# Mutating an antibody Fv against a DUF4248 protein

The starting design was an antibody Fv set against the helices and loops of a DUF4248 domain-containing protein from Cyclobacteriaceae.

Target: MAKRERSVIYAKDIMKITGRSKTYAYGLLKKIKAFFSKDNHQLVTIDEYARFHGIPVEKVMEYL

Starting design: VH: QVQLVQSGAEVKKPGASVKVSCKASGYTFDDYKINWVRQAPGQGLEWMGEINPEFDYTYYDEKFQGRVTMTRDTSISTAYMELSRLRSDDTAVYYCARSDYGSGNSLPYWGQGTTVTVSS VL: DIQMTQSPSFLSASVGDRVTITCRASQSISNFLAWYQQKPEKAPKRLIYKASSLQSGVPSRFSGSGSGTEFTLTISSLQPEDFATYYCQQLNNYPFTFGQGTKLEIK

Folding the sequences together gives this model.
Amino acid sequence: MAKRERSVIYAKDIMKITGRSKTYAYGLLKKIKAFFSKDNHQLVTIDEYARFHGIPVEKVMEYL
Amino acid sequence: QVQLVQSGAEVKKPGASVKVSCKASGYTFDDYKINWVRQAPGQGLEWMGEINPEFDYTYYDEKFQGRVTMTRDTSISTAYMELSRLRSDDTAVYYCARSDYGSGNSLPYWGQGTTVTVSS
Amino acid sequence: DIQMTQSPSFLSASVGDRVTITCRASQSISNFLAWYQQKPEKAPKRLIYKASSLQSGVPSRFSGSGSGTEFTLTISSLQPEDFATYYCQQLNNYPFTFGQGTKLEIK
Repeated sequence: MAKRERSVIYAKDIMKITGRSKTYAYGLLKKIKAFFSKDNHQLVTIDEYARFHGIPVEKVMEYL
Repeated sequence: QVQLVQSGAEVKKPGASVKVSCKASGYTFDDYKINWVRQAPGQGLEWMGEINPEFDYTYYDEKFQGRVTMTRDTSISTAYMELSRLRSDDTAVYYCARSDYGSGNSLPYWGQGTTVTVSS
Repeated sequence: DIQMTQSPSFLSASVGDRVTITCRASQSISNFLAWYQQKPEKAPKRLIYKASSLQSGVPSRFSGSGSGTEFTLTISSLQPEDFATYYCQQLNNYPFTFGQGTKLEIK
């Protein structure tokens, strides 16, 4: 398995991946946290983002 | 109000293909995954696969790999499932269903089902 | 693949009875499990998601519990409209497999 250089995804990354607004990106992070039963202060990992969307981590990493 | 409306019943011969459509309304089509589930007469539910319309990415159950293709047309909010090389044990009701991210991808919204009959 | 085994496959009960249906996963699925009700000639209807969360509009006599590999759906006092087939589905790993179903019939 290729080693990852980062593990966290932020709103700016979602904007880059999707081409959508900051408001959309923050809203999406909130949905992903709810999906995984996380608190608001917890961070979202790249693995969680990939699983939420049903796509490979490698595809997410192509944008980052 | 979320709604999924499927294409009508089909009768096919063995060896043919069938393409079932699923037109979505009442939500932003690209934001949610579409699943395909079938049910043979008198049998249980069988998950076939899903498509993420935003990324145009699919996962298929290995049982159907090589015979199933799931696609979408975002301009008309429609998902498609095509099953090729049909055989009699493909006779079933085929459902599309929309996932819900807040519920761990479970399926709150289902189409009405499309009956596909494969007979010689 | 994660196999989902429901028990019992058939259950006969009377209006007013308390009913428990179980679902066993072949490996841990955390709480990524949903319960569906299906009546003849109809699409399935979601009752429970994430093992224990009740779908809005579903009567409170339905409840779900469990995590890991063992899950239960309980109907505390059966009503005439509850006679149907019930399915669990795991949503932890692809493919998102269903249990074989439990047909609940009137005694």

All structures and binding effects here were computed rather than measured, and may be mistaken. Numbering runs sequentially along each chain, not by an antibody scheme.

Heavy-chain F55 and Y57 lay around target I55, while heavy-chain K33 and N52 hydrogen-bonded to the backbone of target F52 and H53, respectively. Heavy-chain D31 and E54 formed salt bridges with target R20. CDR-H3 met target F35 and F52, and the light chain reached target A34, F35, S37, R51 and G54.

## Trial 1: heavy-chain Y to L at position 101

Given Y to L at heavy-chain position 101, the model expected improved binding. This CDR-H3 residue rested against target F52 both before and after, so the contacts did not explain the gain. Perhaps a smaller aliphatic group fitted more comfortably than a ring. The variant became the current lead.

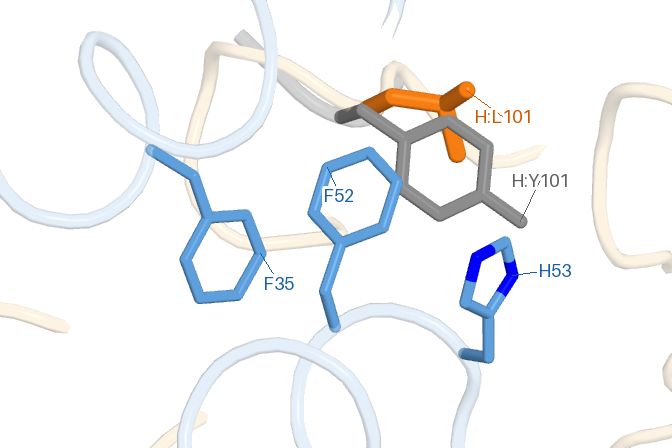
Heavy-chain Y to L at position 101, with the old side chain gray, the new one orange, and target F35, F52 and H53 blue. Only one of the repeated predictions is pictured each time, with dashes for its possible hydrogen bonds; only those that persist from model to model count as bonds in the text.

## Trial 2: heavy-chain Y to F at position 32 and L to K at 101; light-chain L to I at 91

Let's talk about these three mutations, which badly hurt predicted binding. Heavy-chain position 32 lost its faint contact with target K31, while the backbone of light-chain I91 hydrogen-bonded to target R51. Heavy-chain K101 lay against target F52 and H53. Burying its charge there may have been costly, though that mutation was not isolated. The current lead stayed.

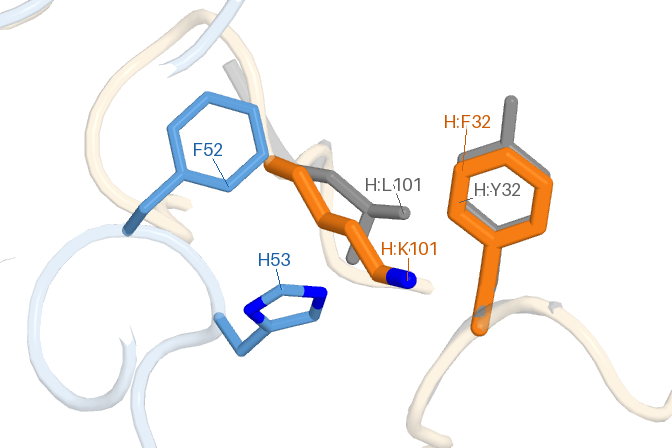
Heavy-chain L to K at position 101 and Y to F at 32, with target F52 and H53 and the old binder overlaid on the new pose.

## Trial 3: heavy-chain T to S at position 58 and N to G at 105; light-chain F to H at 96

The model's guess was that this set strengthened binding. Heavy-chain N105 had leaned on target F35, which glycine only grazed, and the backbone of light-chain L91 gained a hydrogen bond to target R51. The other two positions made no steady target contact before or after. Glycine may have eased the fit of CDR-H3, but the credit could not be divided. All three were carried forward.

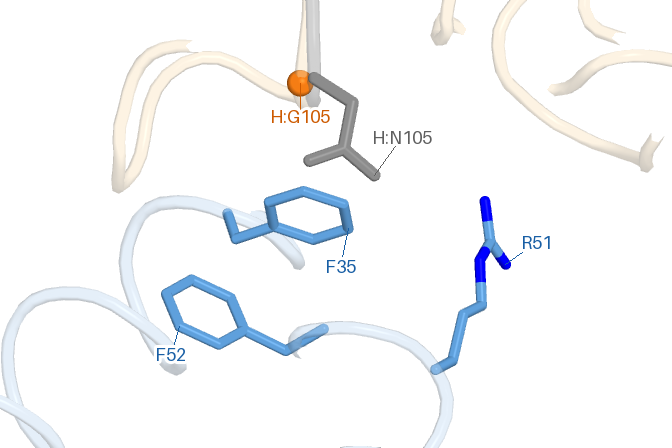
Heavy-chain N to G at position 105, with target F35, R51 and F52.

## Trial 4: heavy-chain Y to L at position 59

By the model's reckoning, Y to L at heavy-chain position 59 gave about as good a binder as the current lead. Either side chain sat against target G54, suggesting that this CDR-H2 contact did not require a ring. The mutation was not kept.

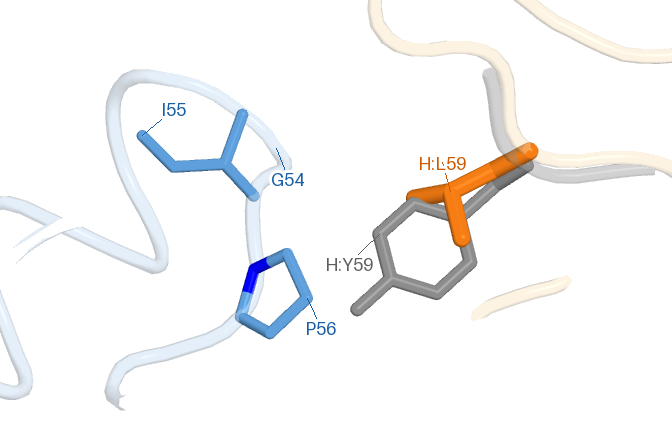
Heavy-chain Y to L at position 59, with target G54, I55 and P56.

## Trial 5: heavy-chain D to E at position 31 and Y to W at 57; light-chain N to V at 92

If these mutations were made, the prediction ran, the Fv would bind far worse. Heavy-chain D31 had paired with target R20, heavy-chain Y57 had covered target I55 and P56, and light-chain N92 had hydrogen-bonded to target R51. Valine's side chain cannot hydrogen-bond and tryptophan needs more room, but the variant could not be placed reliably, leaving the cause open. It was dropped.

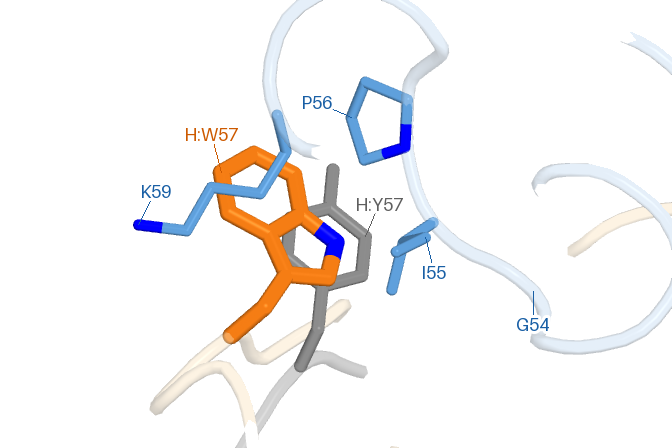
Heavy-chain Y to W at position 57, with target G54, I55, P56 and K59.

## Trial 6: heavy-chain F to L at position 55

Given F to L at heavy-chain position 55, the model expected greatly diminished binding. This CDR-H2 ring had nestled among target I17, H53, I55, K59 and Y63. With leucine, no dependable binding geometry emerged. I infer that the patch needed the ring's breadth or shape as well as its hydrophobicity. Phenylalanine stayed.

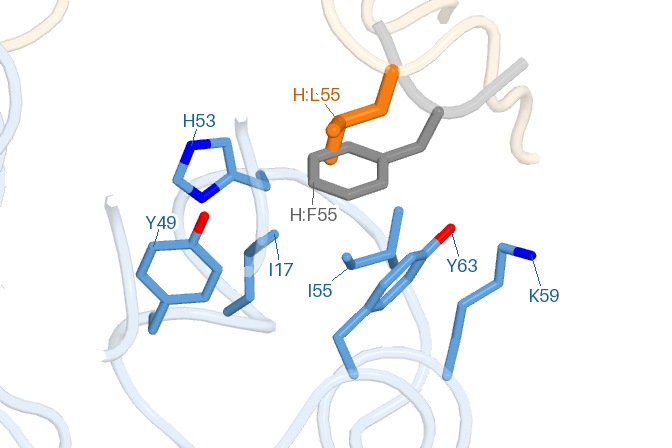
Heavy-chain F to L at position 55, with target I17, Y49, H53, I55, K59 and Y63.

## Trial 7: heavy-chain D to Q at position 31 and F to M at 55

Take this pair next: it hurt predicted binding. Heavy-chain Q31 lost the salt bridge to target R20, and heavy-chain M55 retained only target I55 among the ring's partners. Flexible methionine probably filled that patch poorly, although the lost charge could also have mattered. Neither mutation was kept.

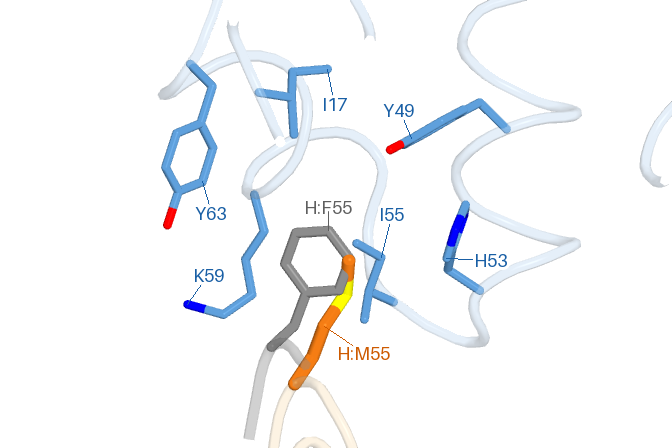
Heavy-chain F to M at position 55, with target I17, Y49, H53, I55, K59 and Y63.

## Trial 8: heavy-chain D to R at position 31 and Y to G at 57; light-chain Y to L at 94

The model's guess was that these mutations weakened binding severely. It found no trustworthy placement, so only the old contacts offered clues. Arginine might have repelled target R20, glycine removed the ring covering target I55 and P56, and leucine replaced the light-chain ring beside target G54. The current lead stood.

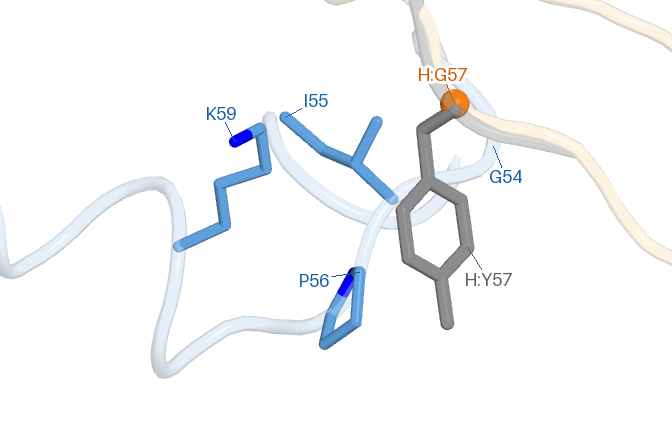
Heavy-chain Y to G at position 57, overlaid on the earlier design's pose, with target G54, I55, P56 and K59.

## Trial 9: heavy-chain D to I at position 31 and Y to H at 59

By the model's reckoning, this variant was a stronger binder than the current lead. Heavy-chain I31, in CDR-H1, settled against target Y24, while heavy-chain D30 took over the salt bridge to target R20. Heavy-chain H59 replaced simple packing with a hydrogen bond to the backbone of target G54. The pair apparently added hydrophobic and polar contact without sacrificing charge pairing, and both were carried forward.

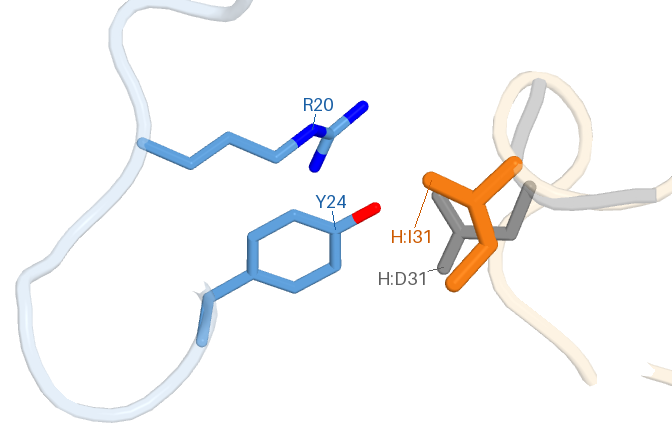
Heavy-chain D to I at position 31, with target R20 and Y24.

## Trial 10: heavy-chain Y to E at position 57 and L to Y at 101; light-chain S to N at 30

With these mutations made, the Fv was predicted to bind far worse. Heavy-chain E57 still touched target I55 and gained a salt bridge to target K59, but left target P56. Heavy-chain Y101 kept leucine's partners, target K31 and F52, and light-chain position 30 still made no steady contact.

Elsewhere, heavy-chain F55 lost target Y63, and the backbone hydrogen bond between heavy-chain G102 and target F35 disappeared. The new charge pair seemingly could not cover those losses, and the set was discarded.

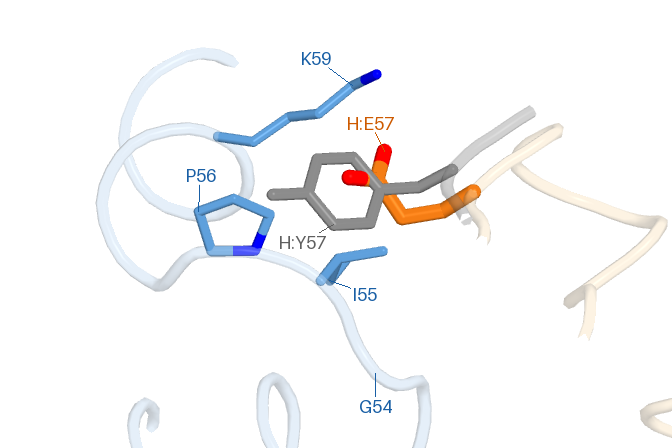
Heavy-chain Y to E at position 57, with target G54, I55, P56 and K59.

## Trial 11: heavy-chain H to Y at position 59, L to Y at 101 and G to N at 105

Given these three reversions, the model expected much poorer binding. Heavy-chain Y59 traded the hydrogen bond to target G54 for packing, heavy-chain Y101 kept the same partners, and heavy-chain N105 regained fuller contact with target F35. Hydrogen bonds from heavy-chain G102 to target F35 and light-chain K50 to target S37 were lost, possibly because the bulkier residues shifted CDR-H3. The current lead remained.

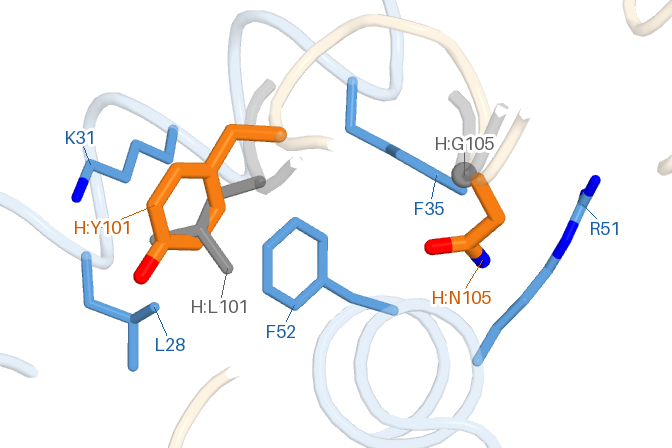
Heavy-chain L to Y at position 101 and G to N at 105, with target L28, K31, F35, R51 and F52.

## Trial 12: heavy-chain L to F at position 101

Let's talk about L to F alone at heavy-chain position 101. It hurt predicted binding. Both side chains met target K31 and F52, but neighbouring heavy-chain G102 again lost its hydrogen bond to target F35. Since phenylalanine lacks tyrosine's hydroxyl, the ring's bulk looked like the shared problem. Leucine stayed.

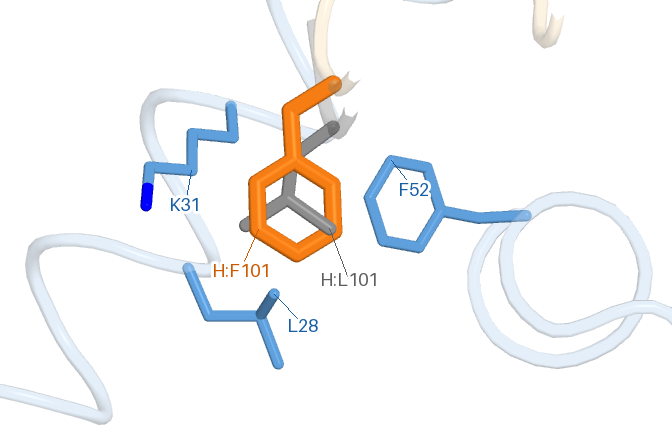
Heavy-chain L to F at position 101, with target L28, K31 and F52.

## Trial 13: heavy-chain Y to A at position 57 and L to F at 101

The model's guess was that this pair weakened binding sharply. Heavy-chain F101 behaved as before, while heavy-chain A57 left target P56 and only brushed target G54 and I55. Light-chain Y94 also lost target G54. The drop exceeded that for heavy-chain F101 alone, suggesting that the tyrosine's coverage of this target loop mattered. Neither mutation was kept.

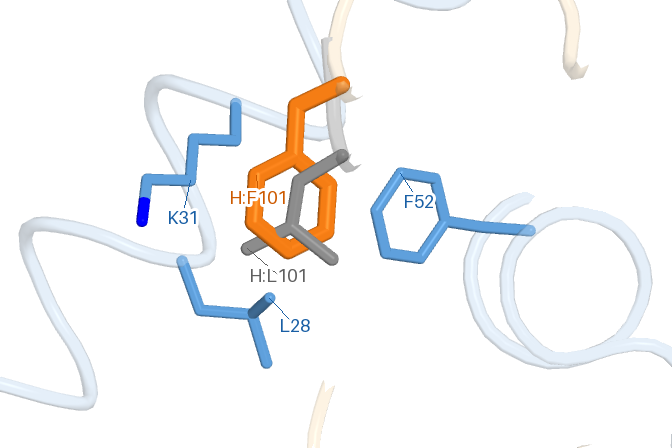
Heavy-chain L to F at position 101, with target L28, K31 and F52.

## Trial 14: heavy-chain F to S at position 55

By the model's reckoning, F to S at heavy-chain position 55 made a far weaker binder than the current lead. The ring had contacted target I17, H53, I55 and Y63, whereas the serine variant's placement was uncertain. Like leucine, small polar serine presumably could not stand in for a broad aromatic surface, and it was dropped.

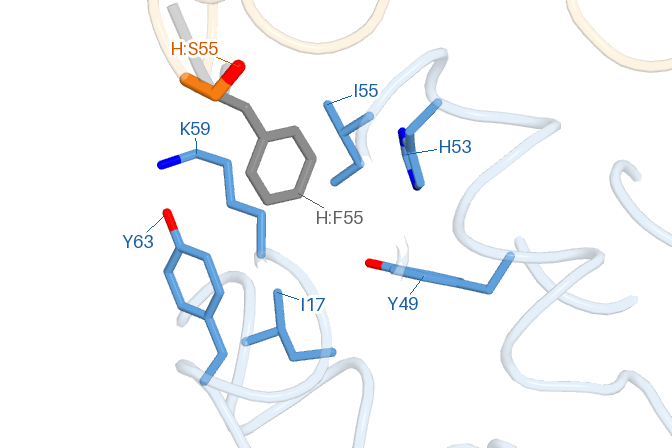
Heavy-chain F to S at position 55, overlaid on the earlier design's pose, with target I17, Y49, H53, I55, K59 and Y63.

## Trial 15: heavy-chain K to N at position 33 and L to F at 101

If both mutations were made, the model indicated, binding would be far worse. Heavy-chain K33 had reached the backbone of target F52 while lying along target H53, but the shorter asparagine only hydrogen-bonded to the latter's backbone. Heavy-chain F101 added target L28 to its partners, yet the heavy-chain G102 bond vanished, as did that from light-chain K50 to target S37. Losing lysine's reach probably compounded the ring's cost. The current lead stayed.

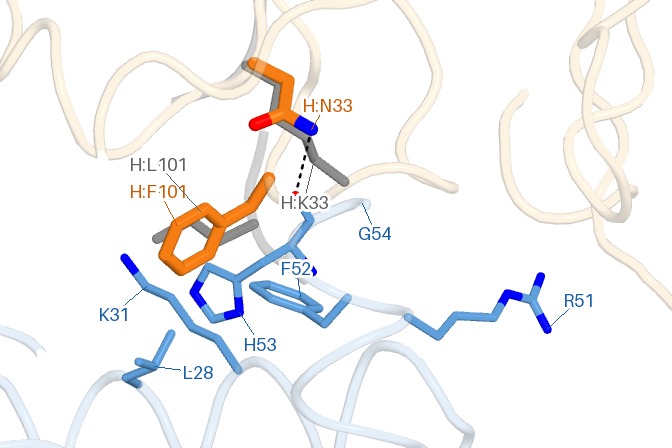
Heavy-chain L to F at position 101 and K to N at 33, with target L28, K31, R51, F52, H53 and G54.

## The final design

The best design came from trial 9 and was predicted to bind far better than the start, with a confidently modelled interface. It carried heavy-chain I31, S58, H59, L101 and G105, plus light-chain H96.

Final design: VH: QVQLVQSGAEVKKPGASVKVSCKASGYTFDIYKINWVRQAPGQGLEWMGEINPEFDYSHYDEKFQGRVTMTRDTSISTAYMELSRLRSDDTAVYYCARSDLGSGGSLPYWGQGTTVTVSS VL: DIQMTQSPSFLSASVGDRVTITCRASQSISNFLAWYQQKPEKAPKRLIYKASSLQSGVPSRFSGSGSGTEFTLTISSLQPEDFATYYCQQLNNYPHTFGQGTKLEIK

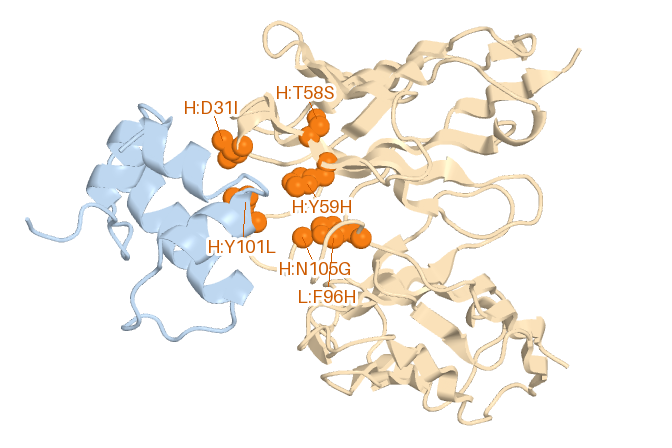
The final complex, with the target pale blue, the binder pale orange and side chains differing from the start as orange spheres.

## What this target wants

The predictions favored aromatic rings in CDR-H2: heavy-chain F55 among target I17, H53, I55 and Y63, and heavy-chain Y57 over target I55 and P56. At heavy-chain position 101, beside target K31 and F52, they preferred leucine.

Around that core, the favored design hydrogen-bonded to the target backbone through heavy-chain K33, N52, H59 and G102 and light-chain K50. Light-chain F32, L91 and N92 engaged target R51, acidic heavy-chain D30 and E54 paired with target R20, and hydrophobic heavy-chain I31 met target Y24. Heavy-chain I31, H59 and G105 were favored only in combinations, so their separate value remained unknown.

The predictions argued against replacing heavy-chain F55, shrinking heavy-chain Y57 or K33, and putting an aromatic ring at heavy-chain position 101. Charges at heavy-chain positions 57 and 101 also looked risky, though they were tested only alongside other mutations.